Designing a minibinder for SdhE

The target is the FAD assembly factor SdhE from Hyphomicrobiales.

Target sequence: MNDALIIRKKQLLYRANHRGIKEMDIIIGGYADAFIMDMPVDVLDEFEKIMSELDRDLLTWFVGEVEVPAHIKSPLFDTILQHTIDRQKNK

Starting binder: NNNDDDDDATLARKARTALRYLAAARRIADRGARRERGEEDGLEEDIRLARSLRRSARSLMRRVNRKKGPRVFLAAPLAYALLDDFLRSQ

The two are predicted to dock like this:
């Protein structure tokens, strides 16, 4: 893994864990903590796209209050959601 | 029916309940942040409320680990996590 990619992953990890609401730290930060260092670049691009949305919008989509828009709807979005559910279920 | 066989109306009602718990948990967390700045009172009431709401959220999240509607029920574990975080910081 080259130095530029490592730097980008560290920057995105920081952004994932410094959200405007705690729920997004749990969802986005928790997923990044587990997987960001292992993401290939194409997955990393998709992850950055998702986490660049407004935290309030992301919350309404993840909890199902509002339909997920077509540009966010993706296997990765569903994987983030399911991983979060699995992480929280045993508490 | 048991929780595994809930019809669509029952699942929708449980989802709305989970969203109400999350909204209440956020209000408690927001008041906690204001208290850290000296801008809010009522800590003992919020601790009592958070304990009760954490129990309710945990009960709801345990009832909804089903095939149907997992996305709409993320609100209950999120509410639990927020309330747990608040209580642990006290």
């Amino acid at each position: 893994m080259n130095d530029a990619l490592i730097i980008r992953k560290k920057q995105l990890l920081y952004r994932a864990n410094h959200r405007g609401i705690k729920e997004m730290d749990i969802i986005i930060g928790g997923y990044a903590d587990a997987f960001i260092m292992d993401m290939p670049v194409d997955v990393l691009d998709e992850f950055e796209k998702i986490m660049s949305e407004l935290d309030r919008d992301l919350l309404t989509w993840f909890v199902g209050e509002v339909e997920v828009p077509a540009h966010i709807k993706s296997p990765l979005f569903d994987t983030i959601l399911q991983h979060t559910i699995d992480r929280q279920k045993n508490k | 029916n048991n929780n595994d066989d809930d019809d669509d109306a029952t699942l929708a009602r449980k989802a709305r309940t989970a969203l109400r718990y999350l909204a209440a948990a956020r209000r408690i967390a927001d008041r906690g942040a204001r208290r850290e700045r000296g801008e809010e009172d009522g800590l003992e009431e919020d601790i009592r409320l958070a304990r009760s709401l954490r129990r309710s959220a945990r009960s709801l999240m345990r009832r909804v680990n089903r095939k149907k509607g997992p996305r709409v029920f993320l609100a209950a574990p999120l509410a639990y996590a927020l309330l747990d975080d608040f209580l642990r910081s006290q």

Every structure and binding outcome here is a prediction drawn from a modeled interface, not a measurement.

1. Do the binder substitutions p.Arg71Lys and p.Tyr80Ala weaken or strengthen predicted binding? Neither; it holds steady. In the binder's third helix, Arg71 rests against target Phe62, Gly64 and Leu81, whereas Lys71 keeps Leu81 and forms a salt bridge with target Asp78. Ala80 gives up the tyrosine's contact with target Lys91. The starting design remains the current lead, on which variants are built until one improves on it.

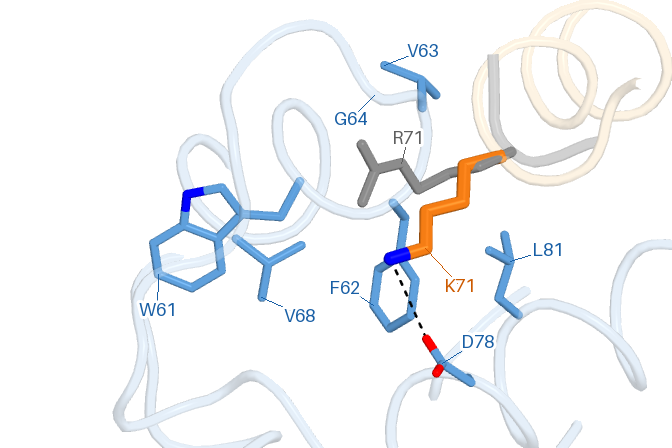
The p.Arg71Lys site, with the old side chain gray, the new one orange, and target residues including Phe62, Asp78 and Leu81 blue. The close-ups each come from a single predicted structure, whose polar contacts are dashed; only those that persist from model to model count as bonds in the text.

2. Do p.Arg26Tyr, p.Pro70Phe, p.Ala75Leu and p.Tyr80Gln improve or worsen predicted binding? They worsen it greatly. In the current lead, Arg26 in the first helix pairs with target Glu23, and Ala75 sits against target Val63. Losing the charge pair or crowding the alanine's site might be responsible, but the variant has no reliable modeled placement to inspect.

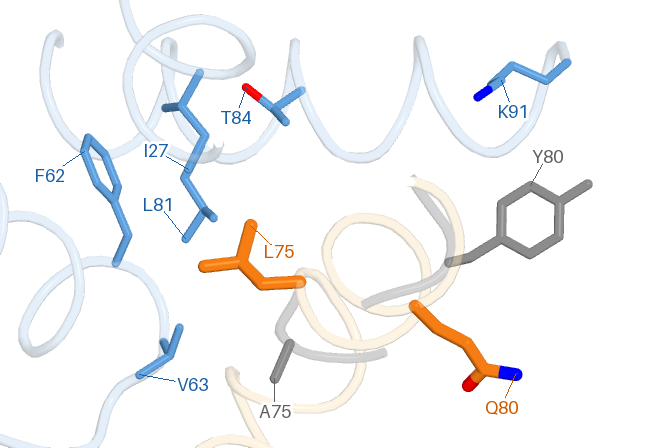
The p.Ala75Leu and p.Tyr80Gln sites, with target Phe62, Val63 and Lys91.

3. Are p.Leu19Arg, p.Ile47Val, p.Asn65Ser and p.Val72Ile likely to harm binding? No, they are predicted to be neutral. Binder Leu19, in the first helix, lies against target Val63 and Glu65, which Arg19 only grazes. Binder positions 61 and 65 lose target Lys89, while 47 and 72 make little or no contact either way. The lost contacts appear dispensable here.

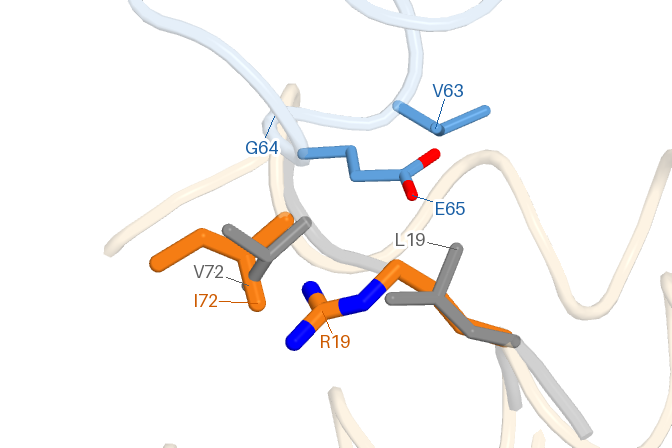
The p.Leu19Arg and p.Val72Ile sites, with target Val63, Gly64 and Glu65.

4. Is predicted binding diminished in the variant with p.Arg26His, p.Arg58Lys, p.Pro70Arg and p.Tyr80Met? Yes, sharply, and no dependable complex emerges. Mostly uncharged histidine may be a poor partner for target Glu23. However, binder Arg58, which hydrogen-bonds to the backbone of target Lys91, is among the other residues replaced, so the cause stays open.

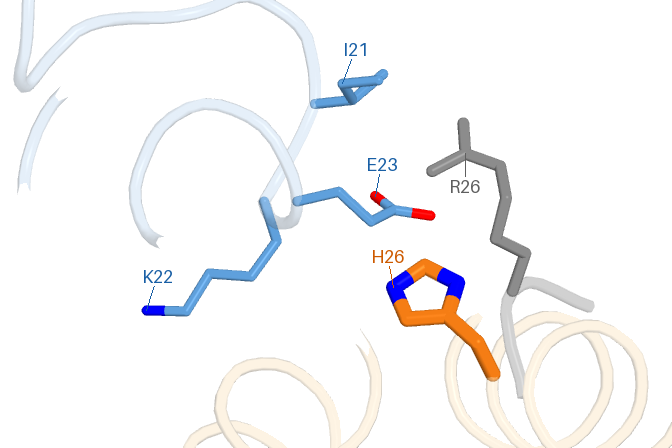
The p.Arg26His substitution laid onto the earlier design's pose, with target Ile21, Lys22 and Glu23.

5. Do p.Arg71Tyr and p.Leu82Tyr weaken or strengthen modeled binding? They weaken it. Binder Tyr82 keeps the leucine's contacts with target Lys22 and Glu23 and adds a hydrogen bond to Glu23. Tyr71, though, only brushes target Phe62, Gly64 and Leu81, and binder Met61 loses target Lys89. The lost packing may outweigh the new bond.

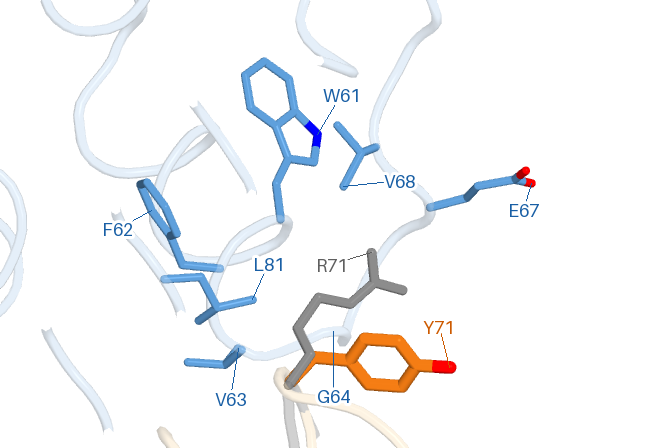
The p.Arg71Tyr site, with target Phe62, Gly64 and Leu81.

6. Do p.Arg26Lys, p.Arg71Phe, p.Leu74Val and p.Leu82Arg improve or worsen predicted binding? They make it far worse. The current lead's Leu74, in the third helix, nestles among target Ile27, Phe62, Leu81, Thr84 and Ile85. Valine may be too short for this largely nonpolar patch, but three other interface residues change too, and the new arrangement is uncertain.

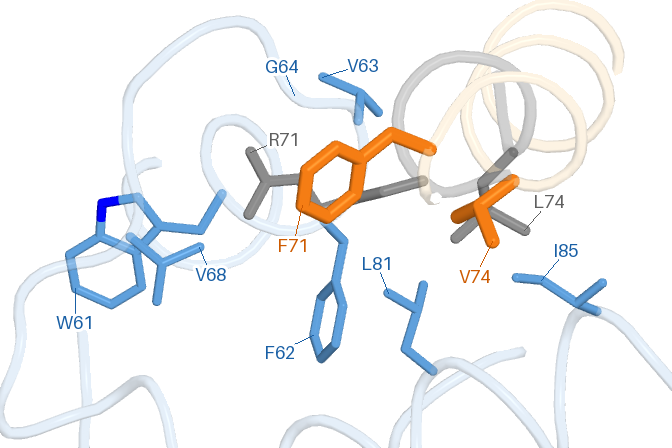
The p.Leu74Val and p.Arg71Phe sites, with target Phe62, Leu81 and Ile85.

7. Are p.Leu19Arg and p.Pro77Tyr likely to harm binding? No, a large benefit is predicted. In the third helix, binder Pro77 touches only target Gln88, while Tyr77 also reaches target Ile26 and Thr84 and hydrogen-bonds to Gln88. Binder Arg19 keeps target Glu65 but loses Val63, and the binder's loop residue Arg66 gains packing and a backbone hydrogen bond with target Ile85. A ring plausibly fills space that proline leaves empty, though neither substitution is tested alone. This variant becomes the current lead.

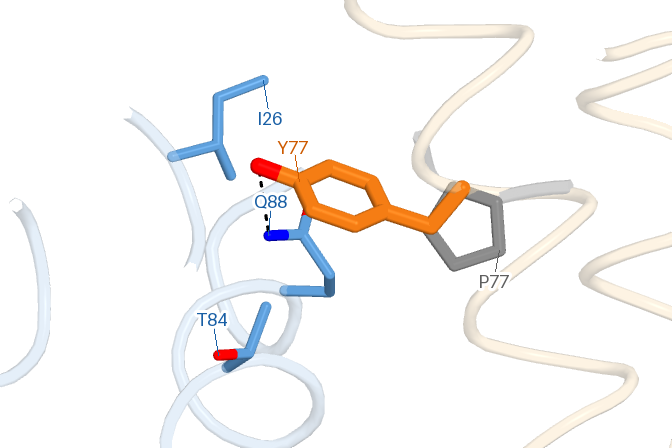
The p.Pro77Tyr site, with target Ile26, Thr84 and Gln88.

8. Is predicted binding diminished with p.Arg66Val, p.Tyr77Ile, p.Leu78Trp and p.Leu82Lys? Yes, severely. Both newly engaged binder residues, Arg66 and Tyr77, are replaced, as is Leu78, which lies against target Glu23, Ile26 and Ile27. Tryptophan may crowd that site and Lys82 may repel target Lys22, but the model is too uncertain to show either.

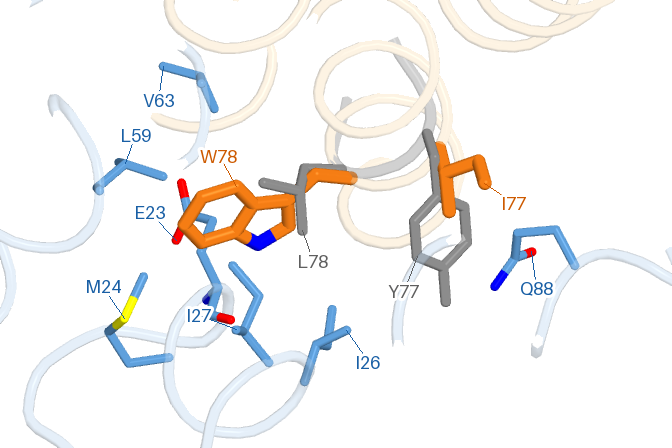
The p.Leu78Trp and p.Tyr77Ile substitutions laid onto the earlier design's pose, with target Ile26, Ile27 and Gln88.

9. Do p.Arg71Tyr, p.Leu74Met, p.Ala75Phe and p.Ala81Leu weaken or strengthen computed binding? They weaken it greatly, leaving no trustworthy bound arrangement. In the current lead, Arg71, Leu74 and Ala75 all meet target Val63, and Arg71 hydrogen-bonds to the backbone of target Trp61. This closely fitted surface may have little room for added bulk.

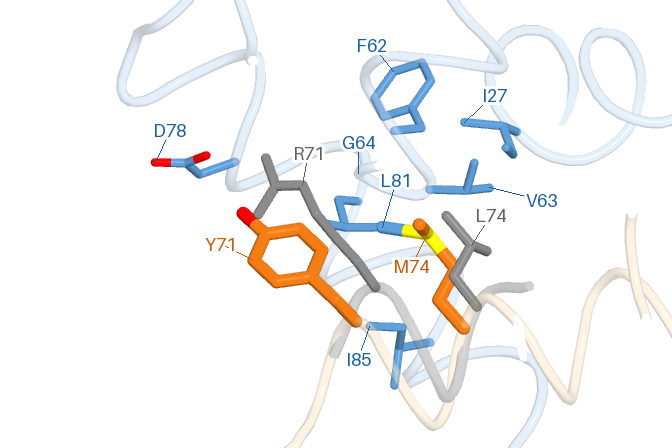
The p.Arg71Tyr and p.Leu74Met sites, with target Phe62, Val63 and Leu81.

10. Do p.Arg26Trp and p.Arg71Pro improve or worsen predicted binding? They worsen it. Binder Trp26 touches target Ile21 and trades the salt bridge with target Glu23 for a hydrogen bond. Pro71 keeps target Val63 and Leu81 but loses Trp61, Phe62 and Gly64, as might be expected of a short side chain that cannot donate a hydrogen bond.

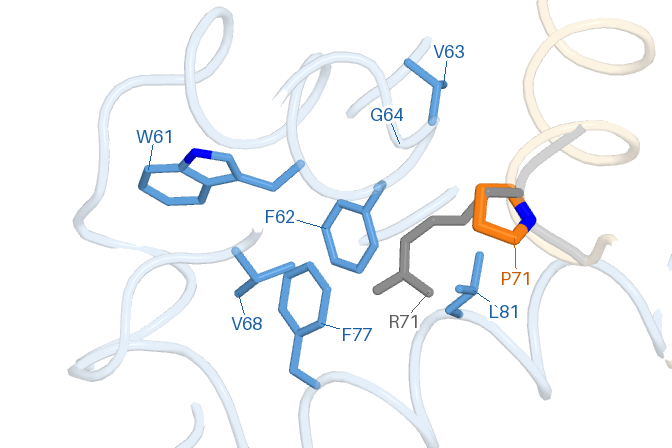
The p.Arg71Pro site, with target Trp61, Val63 and Leu81.

11. Are p.Arg26Lys, p.Arg66His, p.Leu74Glu and p.Leu78Ser likely to harm binding? Yes, the predicted harm is large. Two binder leucines that cover nonpolar target residues, including Ile27, become charged or polar. Burying such groups is usually costly, although the variant's own contacts cannot be read reliably.

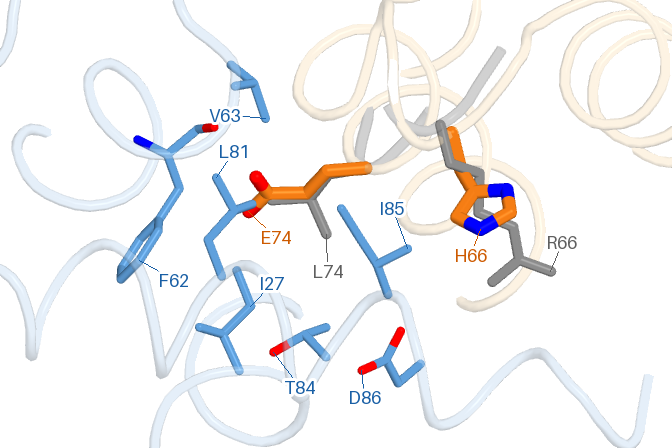
The p.Leu74Glu and p.Arg66His substitutions laid onto the earlier design's pose, with target Ile27, Phe62 and Ile85.

12. Is modeled binding diminished with p.Arg62Lys, p.Arg66Ser, p.Pro70Arg and p.Tyr77Phe? No, it is about the same. Binder Phe77 retains target Ile26 and Gln88 without the hydrogen bond, and Ser66 exchanges target Ile85 for Lys89. Where proline scarcely reaches the target, Arg70 forms a salt bridge with target Asp78 and a hydrogen bond with Gln82. Gains may offset losses, and the current lead stays.

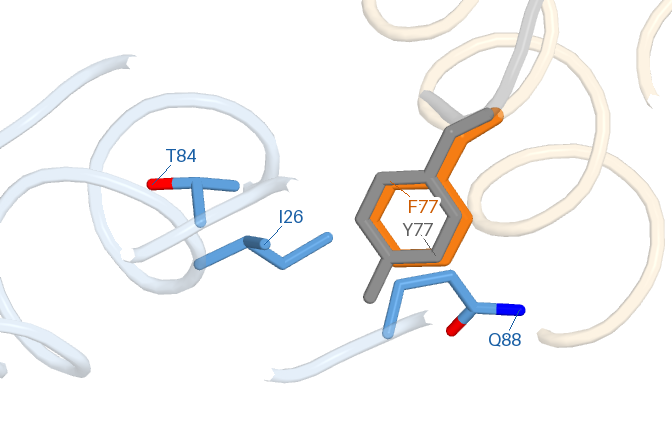
The p.Tyr77Phe site, with target Ile26, Thr84 and Gln88.

13. Do p.Arg71Phe and p.Ala75Tyr weaken or strengthen predicted binding? They weaken it sharply. Binder Tyr75 adds a hydrogen bond to target Glu65, but Phe71 loses the one to target Trp61, and binder Leu74 loses target Leu81 and Thr84. The two rings may lever the helix away from its nonpolar seat.

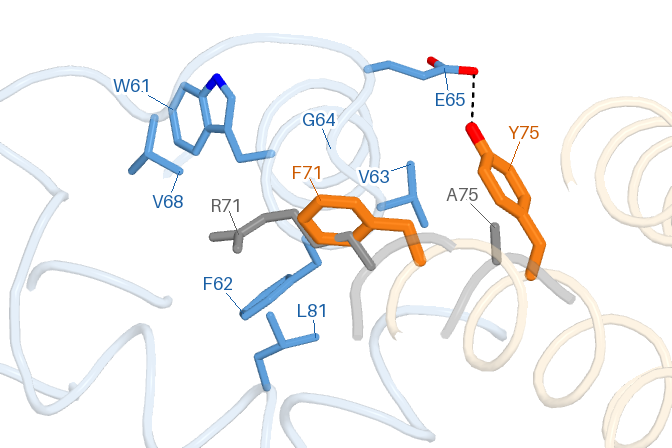
The p.Arg71Phe and p.Ala75Tyr sites, with target Trp61, Val63 and Glu65.

14. Do p.Arg26Gln, p.Pro70Ala, p.Arg71Tyr and p.Leu78Val improve or worsen expected binding? They worsen it greatly. The binder loses the arginines that engage target Glu23 and Trp61, and its side chain facing target Ile26 and Ile27 shortens. With the variant's placement unresolved, any of these could matter.

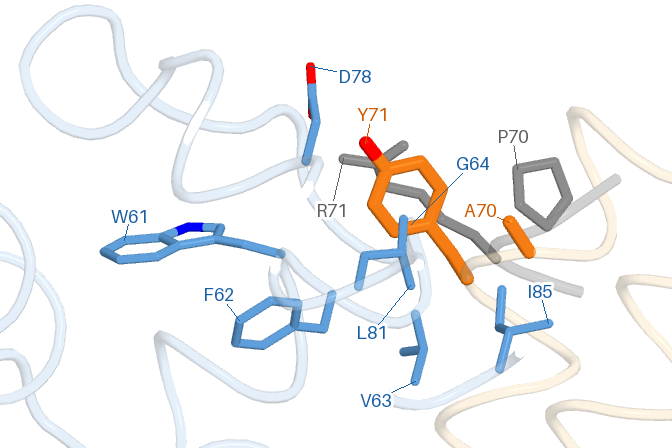
The p.Arg71Tyr and p.Pro70Ala substitutions laid onto the earlier design's pose, with target Trp61, Leu81 and Ile85.

15. Are p.Arg62Lys and p.Arg71Lys likely to harm binding? No, the prediction is neutral. Binder position 62, in the second helix, has no lasting contact before or after. Lys71 reproduces the arginine's packing and its bond to target Trp61, suggesting that either long, positive side chain suits the site. Neither substitution is kept from this variant.

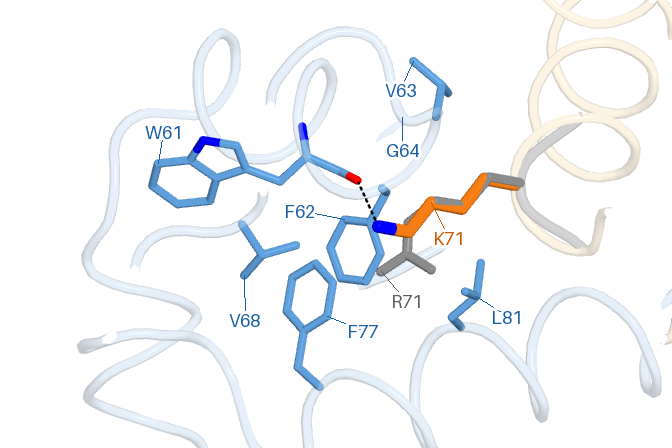
The p.Arg71Lys site, with target Trp61, Phe62 and Leu81.

16. Is predicted binding diminished with p.Leu22Arg, p.Arg66Leu, p.Arg71Asp and p.Ala75Ile? Yes, heavily. Binder position 22 swaps contact with target Glu23 for a salt bridge to Glu65, position 66 moves from target Ile85 to Lys89, and Ile75 still meets target Val63. Asp71 holds none of the arginine's contacts, perhaps because it is short and shares the charge of nearby target Asp78.

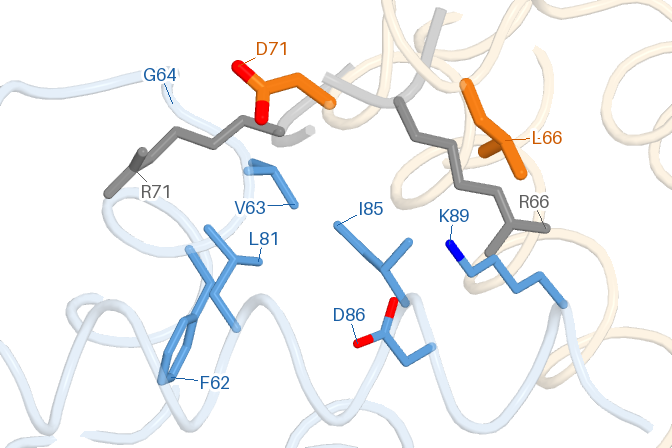
The p.Arg71Asp and p.Arg66Leu sites, with target Phe62, Ile85 and Lys89.

17. Do p.Arg19Leu, p.Ala29Ser, p.Arg71Lys and p.Val72Thr weaken or strengthen predicted binding? They strengthen it. The binder's restored Leu19 regains target Val63, Lys71 keeps the packing but not the backbone bond, and Ser29 and Thr72 make no lasting contact. Binder Leu22, Arg26 and Met61 gain target Val63, Leu59 and Lys91 respectively, while binder Tyr77 and Leu78 lose target Ile26 and Ile27. Closer packing by the first helix may help, but no single substitution can be credited. All four pass into the current lead.

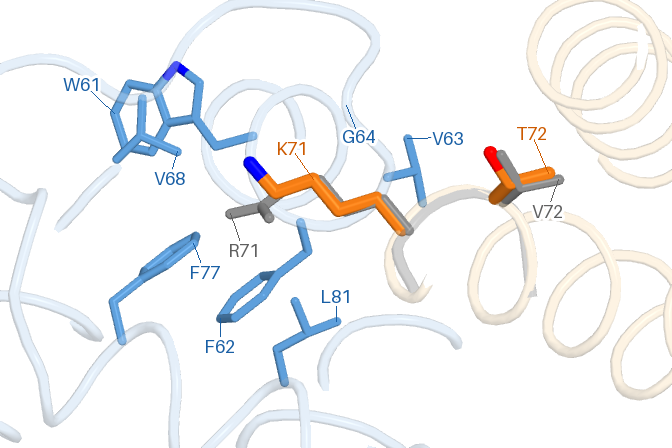
The p.Arg71Lys and p.Val72Thr sites, with target Phe62, Val63 and Leu81.

18. Do p.Arg26Tyr and p.Lys71Leu improve or worsen modeled binding? They make it far worse, and the complex cannot be modeled with confidence. Tyrosine cannot replace binder Arg26's salt bridge to target Glu23, and leucine lacks the reach and charge of Lys71 beside target Phe62 and Leu81. Either loss could contribute.

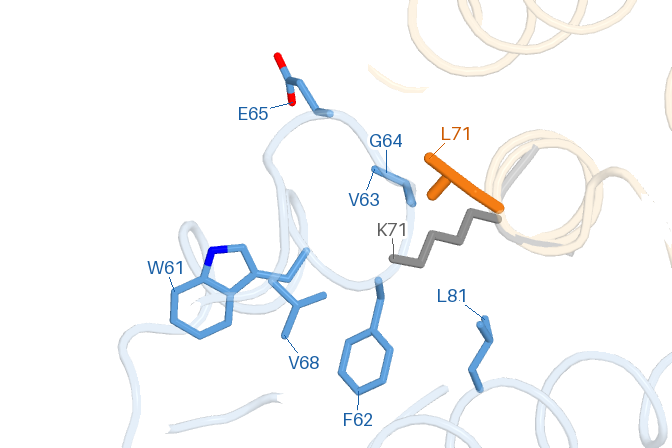
The p.Lys71Leu substitution laid onto the earlier design's pose, with target Phe62, Gly64 and Leu81.

The best design overall is variant 17, predicted to bind far better than the start. It carries p.Ala29Ser, p.Arg71Lys, p.Val72Thr and p.Pro77Tyr, with position 19 back at leucine.

Final binder: NNNDDDDDATLARKARTALRYLAAARRISDRGARRERGEEDGLEEDIRLARSLRRSARSLMRRVNRKKGPKTFLAAYLAYALLDDFLRSQ

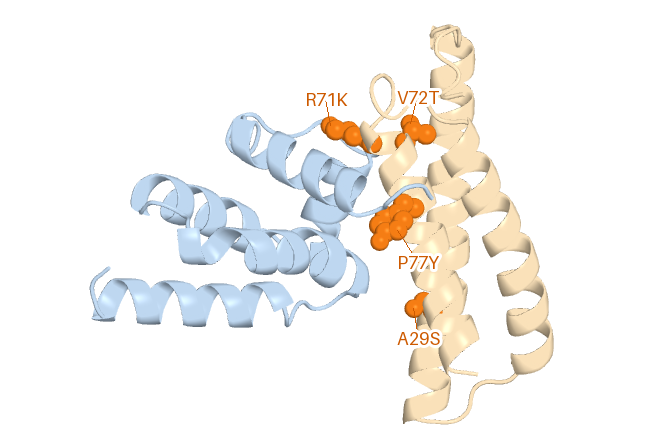
The final complex, with the target pale blue, the binder pale orange, and side chains that differ from the start as orange spheres.

The predictions favor a binder whose third helix lays Leu74 against target Phe62 and Leu81, a small Ala75 against target Val63, and Leu78 and Leu82 along target Lys22, Glu23 and Ile26. They also favor an aromatic ring at binder position 77 facing target Gln88, lysine or arginine at 71, and Arg26 paired with target Glu23. Binder Leu19 and Leu22 add nonpolar cover for target Val63.

The binder changes to avoid are replacing Arg26, even with lysine, removing the positive charge at 71, enlarging Ala75, and exchanging the leucines at 74, 78 or 82. Every variant with one of these has weaker predicted binding, though each carries other substitutions too, so the individual preferences remain inferences.